# Editing a nanobody against a Bacillota zinc-finger protein

The target is a transcription factor zinc-finger domain-containing protein from Bacillota.

Target sequence: MEFEKGSTRIYRCPICQVDTPHSIRGQRGETYAVLCTNCEGGALVNEDDLRLYQLRWEEELREILDSLERETTEGGYEDI

Starting nanobody, numbered sequentially rather than by an antibody scheme: QVQLQESGGGLVQPGGSLRLSCAASGSIFFPIAMGWYRQTPGNQRELVATIVIGDKILYADSLKGRFTISRENAENTVYLQMNSLKPEDTAIYYCKYLRYLAIGRYEEYWGQGTQVTVSS

Computed backbone of the complex, before any changes:
Amino acid sequence: MEFEKGSTRIYRCPICQVDTPHSIRGQRGETYAVLCTNCEGGALVNEDDLRLYQLRWEEELREILDSLERETTEGGYEDI
Amino acid sequence: QVQLQESGGGLVQPGGSLRLSCAASGSIFFPIAMGWYRQTPGNQRELVATIVIGDKILYADSLKGRFTISRENAENTVYLQMNSLKPEDTAIYYCKYLRYLAIGRYEEYWGQGTQVTVSS
């Protein structure tokens, strides 16, 4: 199981109208059952869509971290 | 909407300690980062410390070792423990909450600020 039961993954919540962490509840074939951790709304998500979303989220997170790290080390990187 | 309330500022002698608190309320979910900035007159706000999703903590290099950021997830609250305070730490300290909405869509929320004054 690529997305472990009980773990959370970022996905669009149609009720909240924004991306939220979703709890992975189970899998049947290539479909995952997930719950929005904000509103507890449930959804069925195709495995490929969920995977693509995680890749985009991971890239976005890396850019955010790089920006924040630049703020901490004006003129250089964190020495620890 | 996210509303931030800072507290814990005040007047303290050099070498003293203060603990700042920032409580978030409103549409609270999934902060990508929540932390502290400070500002002196005539200067831009500068990062002090922030907690980032995945429990990563970042500190400004000049303040590392004297300040500690922590959080209380159940109350959506972050704390800044400031030890060995110096006159140059005098500033308005602002809480910042970076809310993630979607790829490429973020909202920044700032508290009203709490004054920290380190003086004899």

Every structure and binding outcome here comes from computation, not from experiment.

## Round 1: A102→P

What does A102→P do in the binder's CDR3 loop, where the alanine only grazes target D19? Predicted binding is far weaker, and the edit is dropped. The variant cannot be placed reliably on the target, so there are no new contacts to read. Proline restricts the backbone and removes its amide hydrogen, which may distort a loop whose neighboring L101 makes a backbone hydrogen bond to target D19.

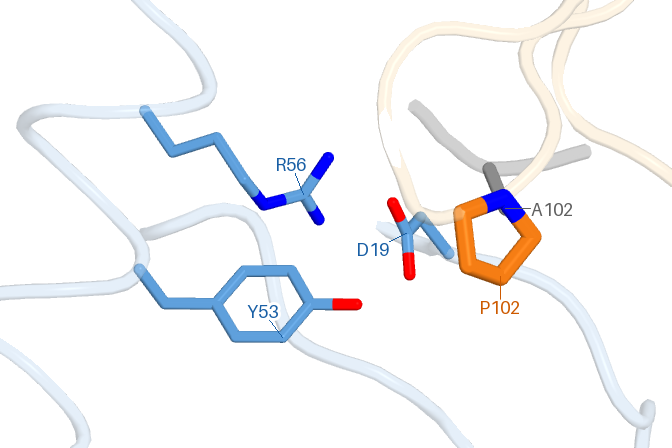
A102→P near target D19, Y53 and R56, with the old side chain in gray, the new one in orange and target residues in blue. Only one of the repeated predictions is pictured each time, with dashes for its possible hydrogen bonds; the text follows the consensus of the predictions, so the two can differ.

## Round 2: Y106→W

Binder Y106, in CDR3, hydrogen-bonds to target E60 and rests against E60 and I64. Does the larger ring of Y106→W matter? The variant ranks about level with the parent sequence, the best design so far, and is not kept. Tryptophan still touches E60 but gives up the hydrogen bond and I64, while binder I32 loses target L61. That hydrogen bond seems dispensable.

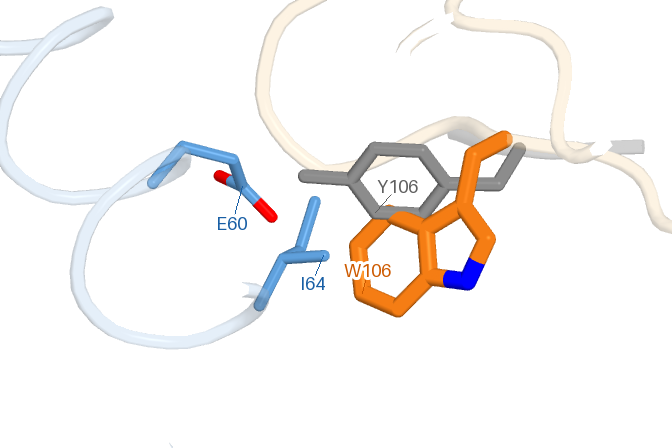
Y106→W beside target E60 and I64.

## Round 3: Y100→P

How does Y100→P fare, replacing a CDR3 tyrosine that hydrogen-bonds to target D19 and lies against D19 and W57? It ranks worse, so tyrosine stays. Proline touches both residues but makes no hydrogen bond. Binder I103 gains contacts, while F30 loses target I10 and W57, and I32 loses target L61. The missing ring, the missing bond and a stiffer backbone could each contribute.

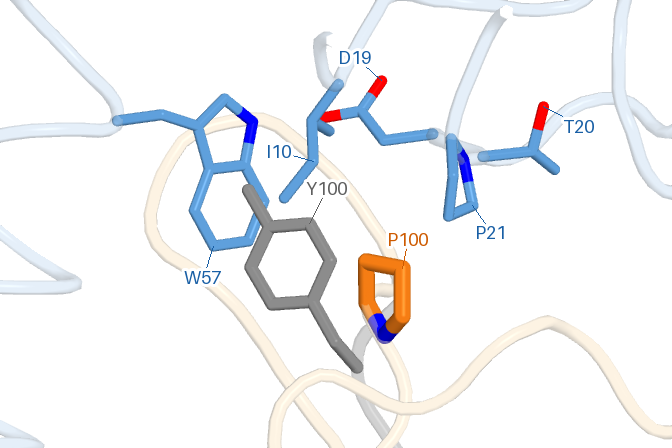
Y100→P among target I10, D19, T20, P21 and W57.

## Round 4: I53→M

In CDR2, binder I53 sits against the hydrophobic target residues W57 and L61. What comes of I53→M, which brings a longer, more flexible side chain? Predicted affinity hardly moves, and the parent sequence stands. Methionine keeps W57 and lets go of L61, suggesting that the exact fit here matters little.

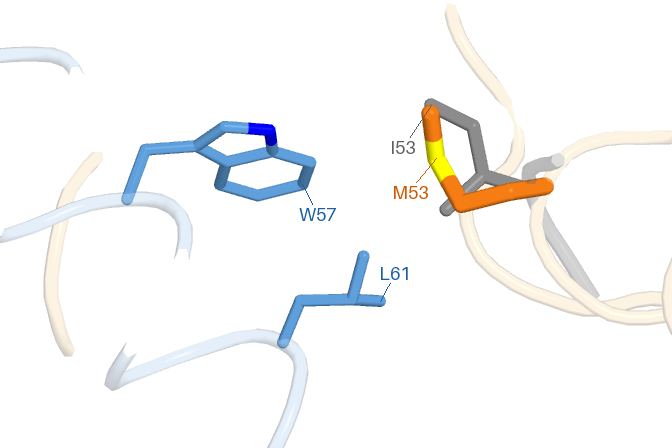
I53→M next to target W57 and L61.

## Round 5: I53→G

And if I53→G removes the side chain that meets target W57 and L61 altogether? The ranking is again about the same, and isoleucine is retained. Glycine only brushes L61, and binder L47 loses target T72. Evidently a hydrophobic contact can look useful in a structure yet add little to the prediction.

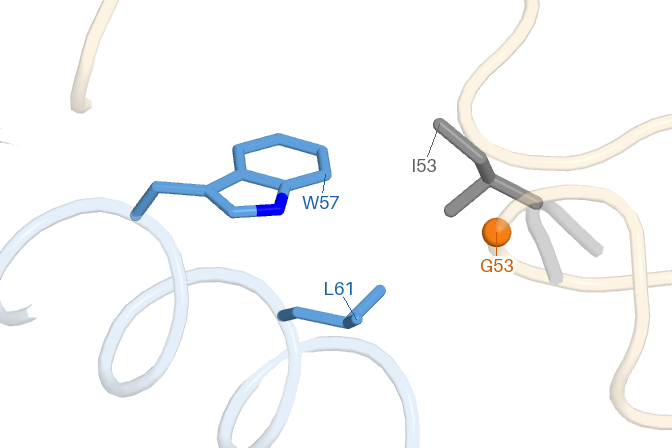
I53→G with target W57 and L61.

## Round 6: F29→E

Binder F29, in CDR1, leans on target V18 and N38. What happens when F29→E trades the ring for a negative charge? Predicted binding is essentially unchanged, and the edit is set aside. Glutamate finds no lasting partner on the target, so the ring's contacts appear to bring little net benefit.

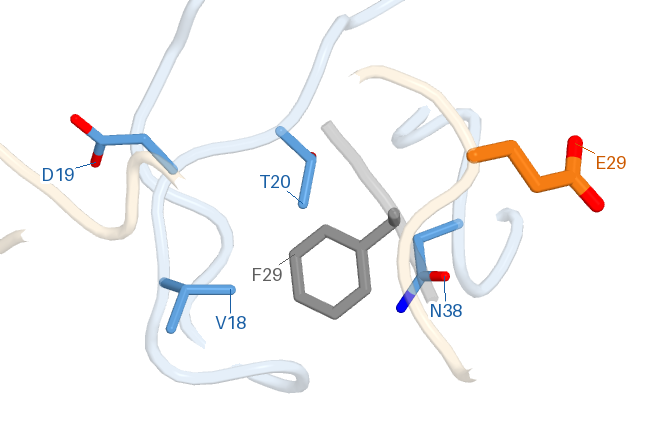
F29→E near target V18, D19, T20 and N38.

## Round 7: K56→R

In CDR2, binder K56 touches target L65 and forms a salt bridge with target E69. Does K56→R, which preserves the positive charge, make a difference? It scores on a par with the parent sequence, which stays. The arginine keeps L65 but makes no salt bridge, hinting that this charge pair is not essential.

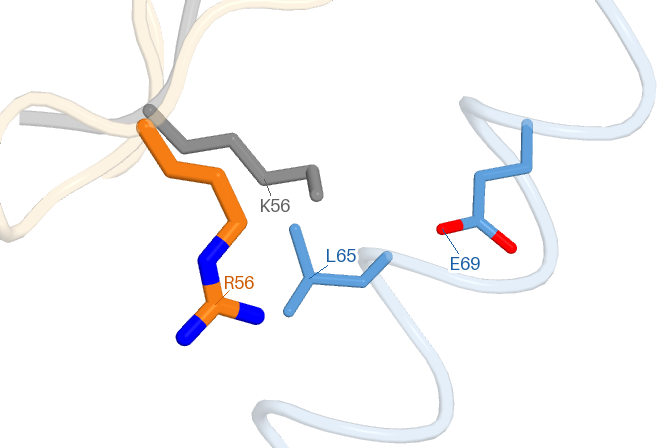
K56→R alongside target L65 and E69.

## Round 8: F29→G

What if F29→G strips away the CDR1 ring that touches target V18 and N38? Predicted binding is stronger, and this variant becomes the parent sequence. Glycine has no persistent contact of its own, though binder I103 picks up target Y53. Losing the ring is unlikely to be the whole story, since glutamate also removed it without a gain. Glycine's backbone freedom may let the loop settle differently, but the contacts leave the cause open.

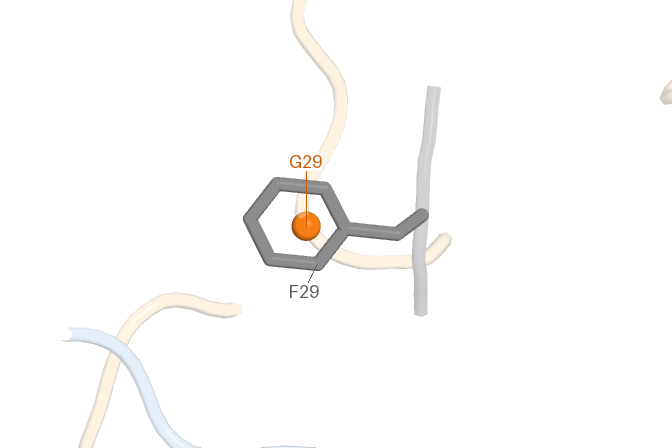
F29→G, with the old binder laid onto the new pose and no target residue close enough to draw.

## Round 9: I103→Q

Binder I103, in CDR3, now nestles against Y53, R56, W57 and E60 on a target helix. How does the polar swap I103→Q compare? It scores below the parent sequence and is discarded. Glutamine makes a backbone hydrogen bond to target D19 but loses those helix contacts. Binder Y100 also switches its hydrogen bond from target D19 to E60, and I32 loses target L61. A nonpolar side chain probably suits this patch of aromatic rings and the carbon stems of charged residues.

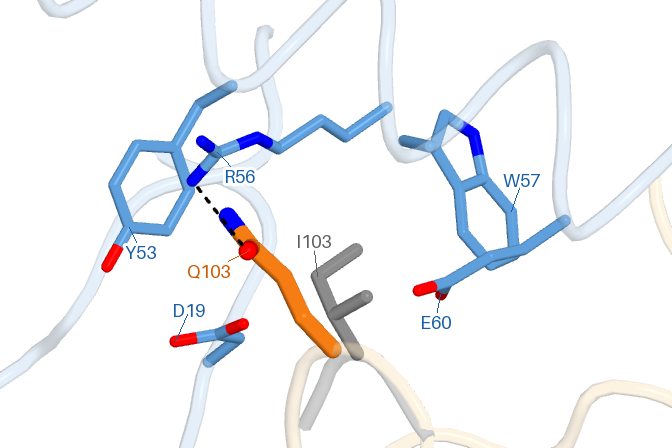
I103→Q among target D19, Y53, R56, W57 and E60.

## Round 10: L58→Y

What follows from L58→Y in CDR2, where the leucine contacts target L68 and E69? Predicted affinity is lower, so leucine remains. Tyrosine keeps those partners and adds target L65 and T72, while binder T50 reaches target L68. The extra contacts do not explain the decline, although a bulky ring might be awkward to accommodate here.

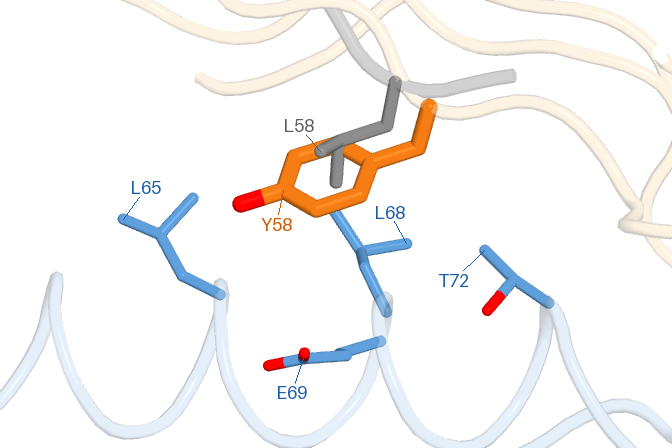
L58→Y against target L65, L68, E69 and T72.

## Round 11: Y100→W

Binder Y100 still hydrogen-bonds to target D19 and touches D19 and W57. Where does Y100→W land? It ranks better and is carried forward alongside G29. Tryptophan preserves these interactions and extends to target E60, although binder Y106 loses its hydrogen bond to E60 and I32 loses target L61. The likely advantage is that the indole ring covers more surface while still offering a hydrogen-bond donor to aspartate.

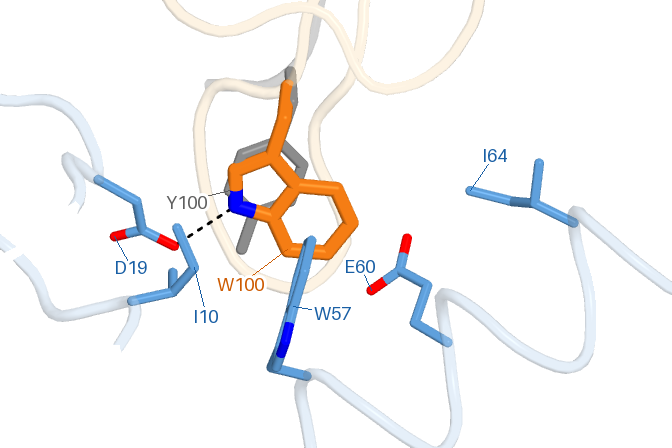
Y100→W with target I10, D19, W57, E60 and I64.

## Round 12: I57→K, W100→Y and Y106→R

Binder I57, in CDR2, has no regular target partner, W100 engages target D19, W57 and E60, and Y106 touches target I64. What do I57→K, W100→Y and Y106→R do together? The combination is inferior by the score, and none of it is kept.

The lysine stays unengaged, the tyrosine keeps D19 and W57 but loses E60, and the arginine holds I64 while adding a salt bridge to E60. Undoing the previous round's gain is a plausible cause, but the effects of the other edits cannot be separated out.

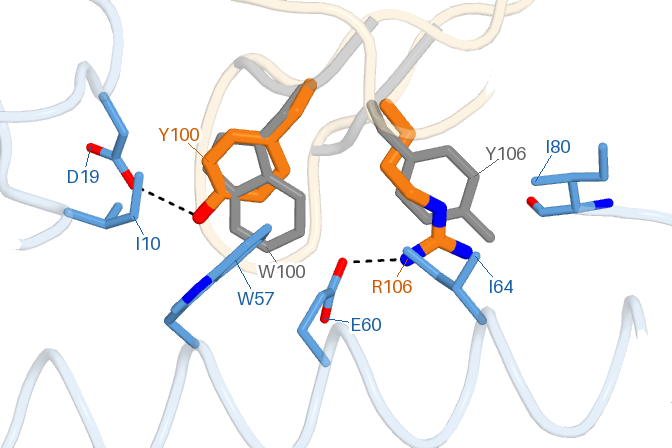
W100→Y and Y106→R near target D19, W57, E60 and I64.

## Round 13: A102→E

Does A102→E change anything at the CDR3 alanine that skims target D19? Predicted binding stays about where it was, and the parent sequence keeps alanine. Glutamate makes only glancing contact with target R12 and D19, apparently too little to matter. Its tolerance here suggests that proline's trouble lay in the backbone.

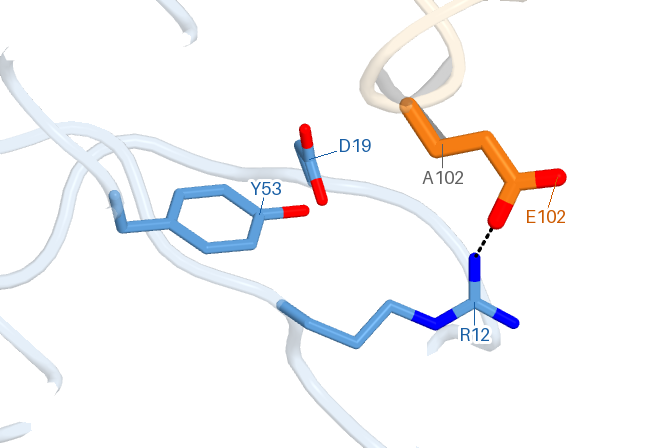
A102→E beside target R12, D19 and Y53.

## Round 14: G29→I, F30→L and A102→E

In CDR1, binder G29 has no stable contact and F30 lies against target I10, P21 and W57. In CDR3, A102 just reaches target D19. How do G29→I, F30→L and A102→E fare as a set? Predicted affinity is higher, and all three enter the parent sequence.

I29 meets target T20 and N38, L30 keeps the phenylalanine's partners and adds target D19, and E102 forms a salt bridge with target R12. The binding geometry also changes, bringing CDR2 together with the target's C-terminal tail. Binder I51 touches target I80, V52 touches target Y77, and D55 makes a backbone-to-backbone hydrogen bond with I80. In exchange, binder L47 and D61 lose their links to target T72, and K56 loses its salt bridge to target E69.

A closer CDR1 fit, the new charge pair and the tail contacts may all help. No single edit can take the credit, and A102→E alone was neutral.

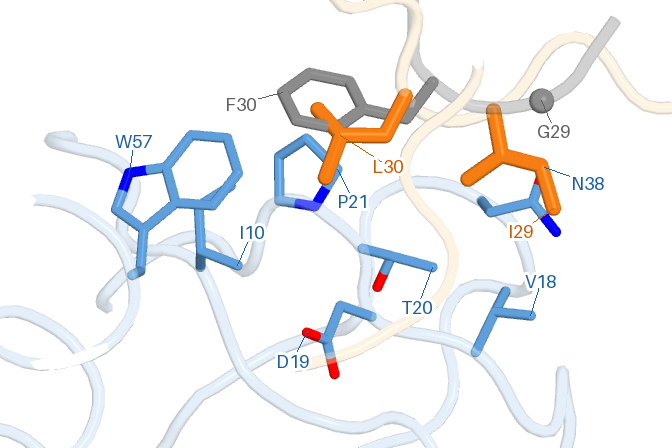
F30→L and G29→I among target I10, D19, T20, P21, N38 and W57.

## Round 15: W100→H

Binder W100 now spans target D19, W57, E60 and I64, with a hydrogen bond to D19. What is the effect of W100→H, a smaller ring that can also donate such a bond? The design ranks worse, and tryptophan stays. Histidine keeps the bond and touches D19 and W57, but not E60 or I64. The new tail contacts of binder I51, V52 and D55 vanish, while the earlier links to target T72 return. The hydrogen bond alone seems insufficient, and ring size probably matters too.

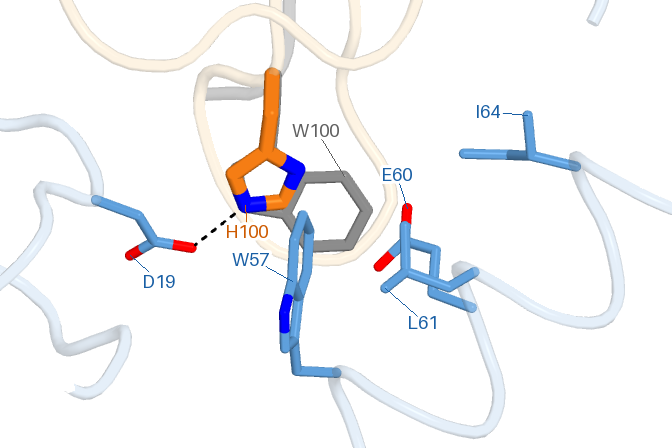
W100→H with target D19, W57, E60, L61 and I64.

## Round 16: I32→T

Binder I32, in CDR1, makes only light contact with target L61, I64 and L65. What does the smaller, more polar side chain of I32→T do? Predicted binding is much weaker, and the edit is rejected. Threonine still grazes L61 and I64, but the binder sits differently: L30 loses target W57, I51 loses target I80 and V52 loses target Y77. New links from binder D61 to target T72 and from L98 to target I64 do not compensate.

The faint local contacts hardly explain so large a drop. Isoleucine may support the shape of the binding loops, or a hydroxyl may be poorly suited to this hydrophobic face.

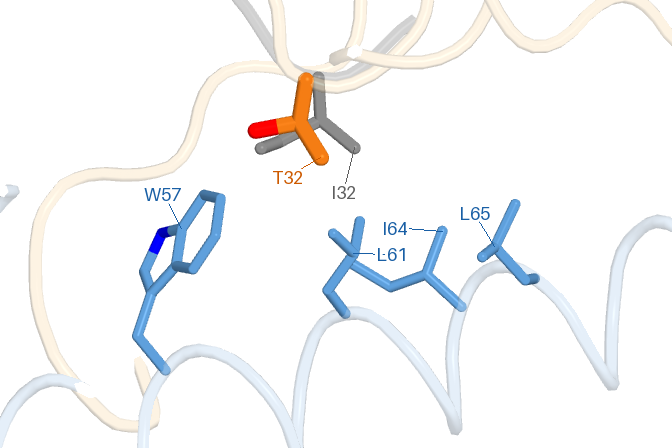
I32→T near target W57, L61, I64 and L65.

## The resulting design

The best design overall comes from round 14. It carries F29→I, F30→L, Y100→W and A102→E, ranks far better than the starting nanobody, and has a confidently predicted interface.

Final sequence: QVQLQESGGGLVQPGGSLRLSCAASGSIILPIAMGWYRQTPGNQRELVATIVIGDKILYADSLKGRFTISRENAENTVYLQMNSLKPEDTAIYYCKYLRWLEIGRYEEYWGQGTQVTVSS

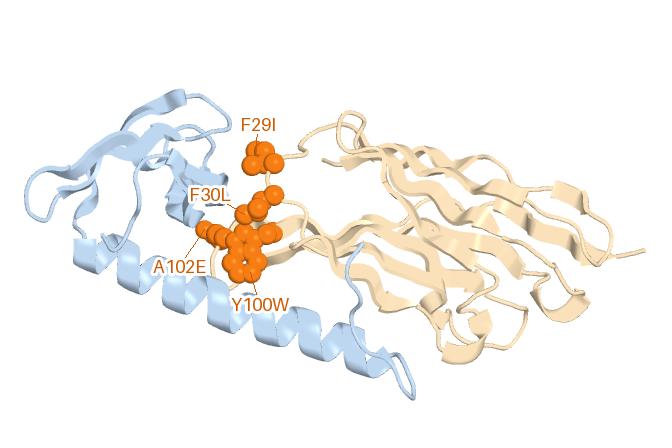
The whole final complex, with the target in pale blue, the binder in pale orange and side chains that differ from the start as orange spheres.

## What this target wants from a binder

The predictions favor a CDR3 that bridges the target's strand at D19 and its helix around W57. Binder position 100 does best with a large aromatic hydrogen-bond donor, with tryptophan ahead of tyrosine and histidine. L101 pairs with the backbone of target D19, and position 103 favors nonpolar isoleucine over glutamine against the helix.

In CDR1, the predictions favor keeping hydrophobic I32, however slight its contacts look. Aliphatic side chains at 29 and 30 are favored as a set with E102, which faces target R12. In the final model, CDR2 and nearby framework residues hold the target's tail through backbone hydrogen bonds, nonpolar contacts with Y77 and I80, and salt bridges from binder K56 and K64 to target D79 and E78, respectively. Binder positions 53, 56 and 106 tolerate the single edits tried, though all were tested before the geometry changed.

The changes to avoid, by these predictions, are proline at binder 100 or 102, a smaller ring at 100, polar replacements at 32 or 103, and tyrosine at 58.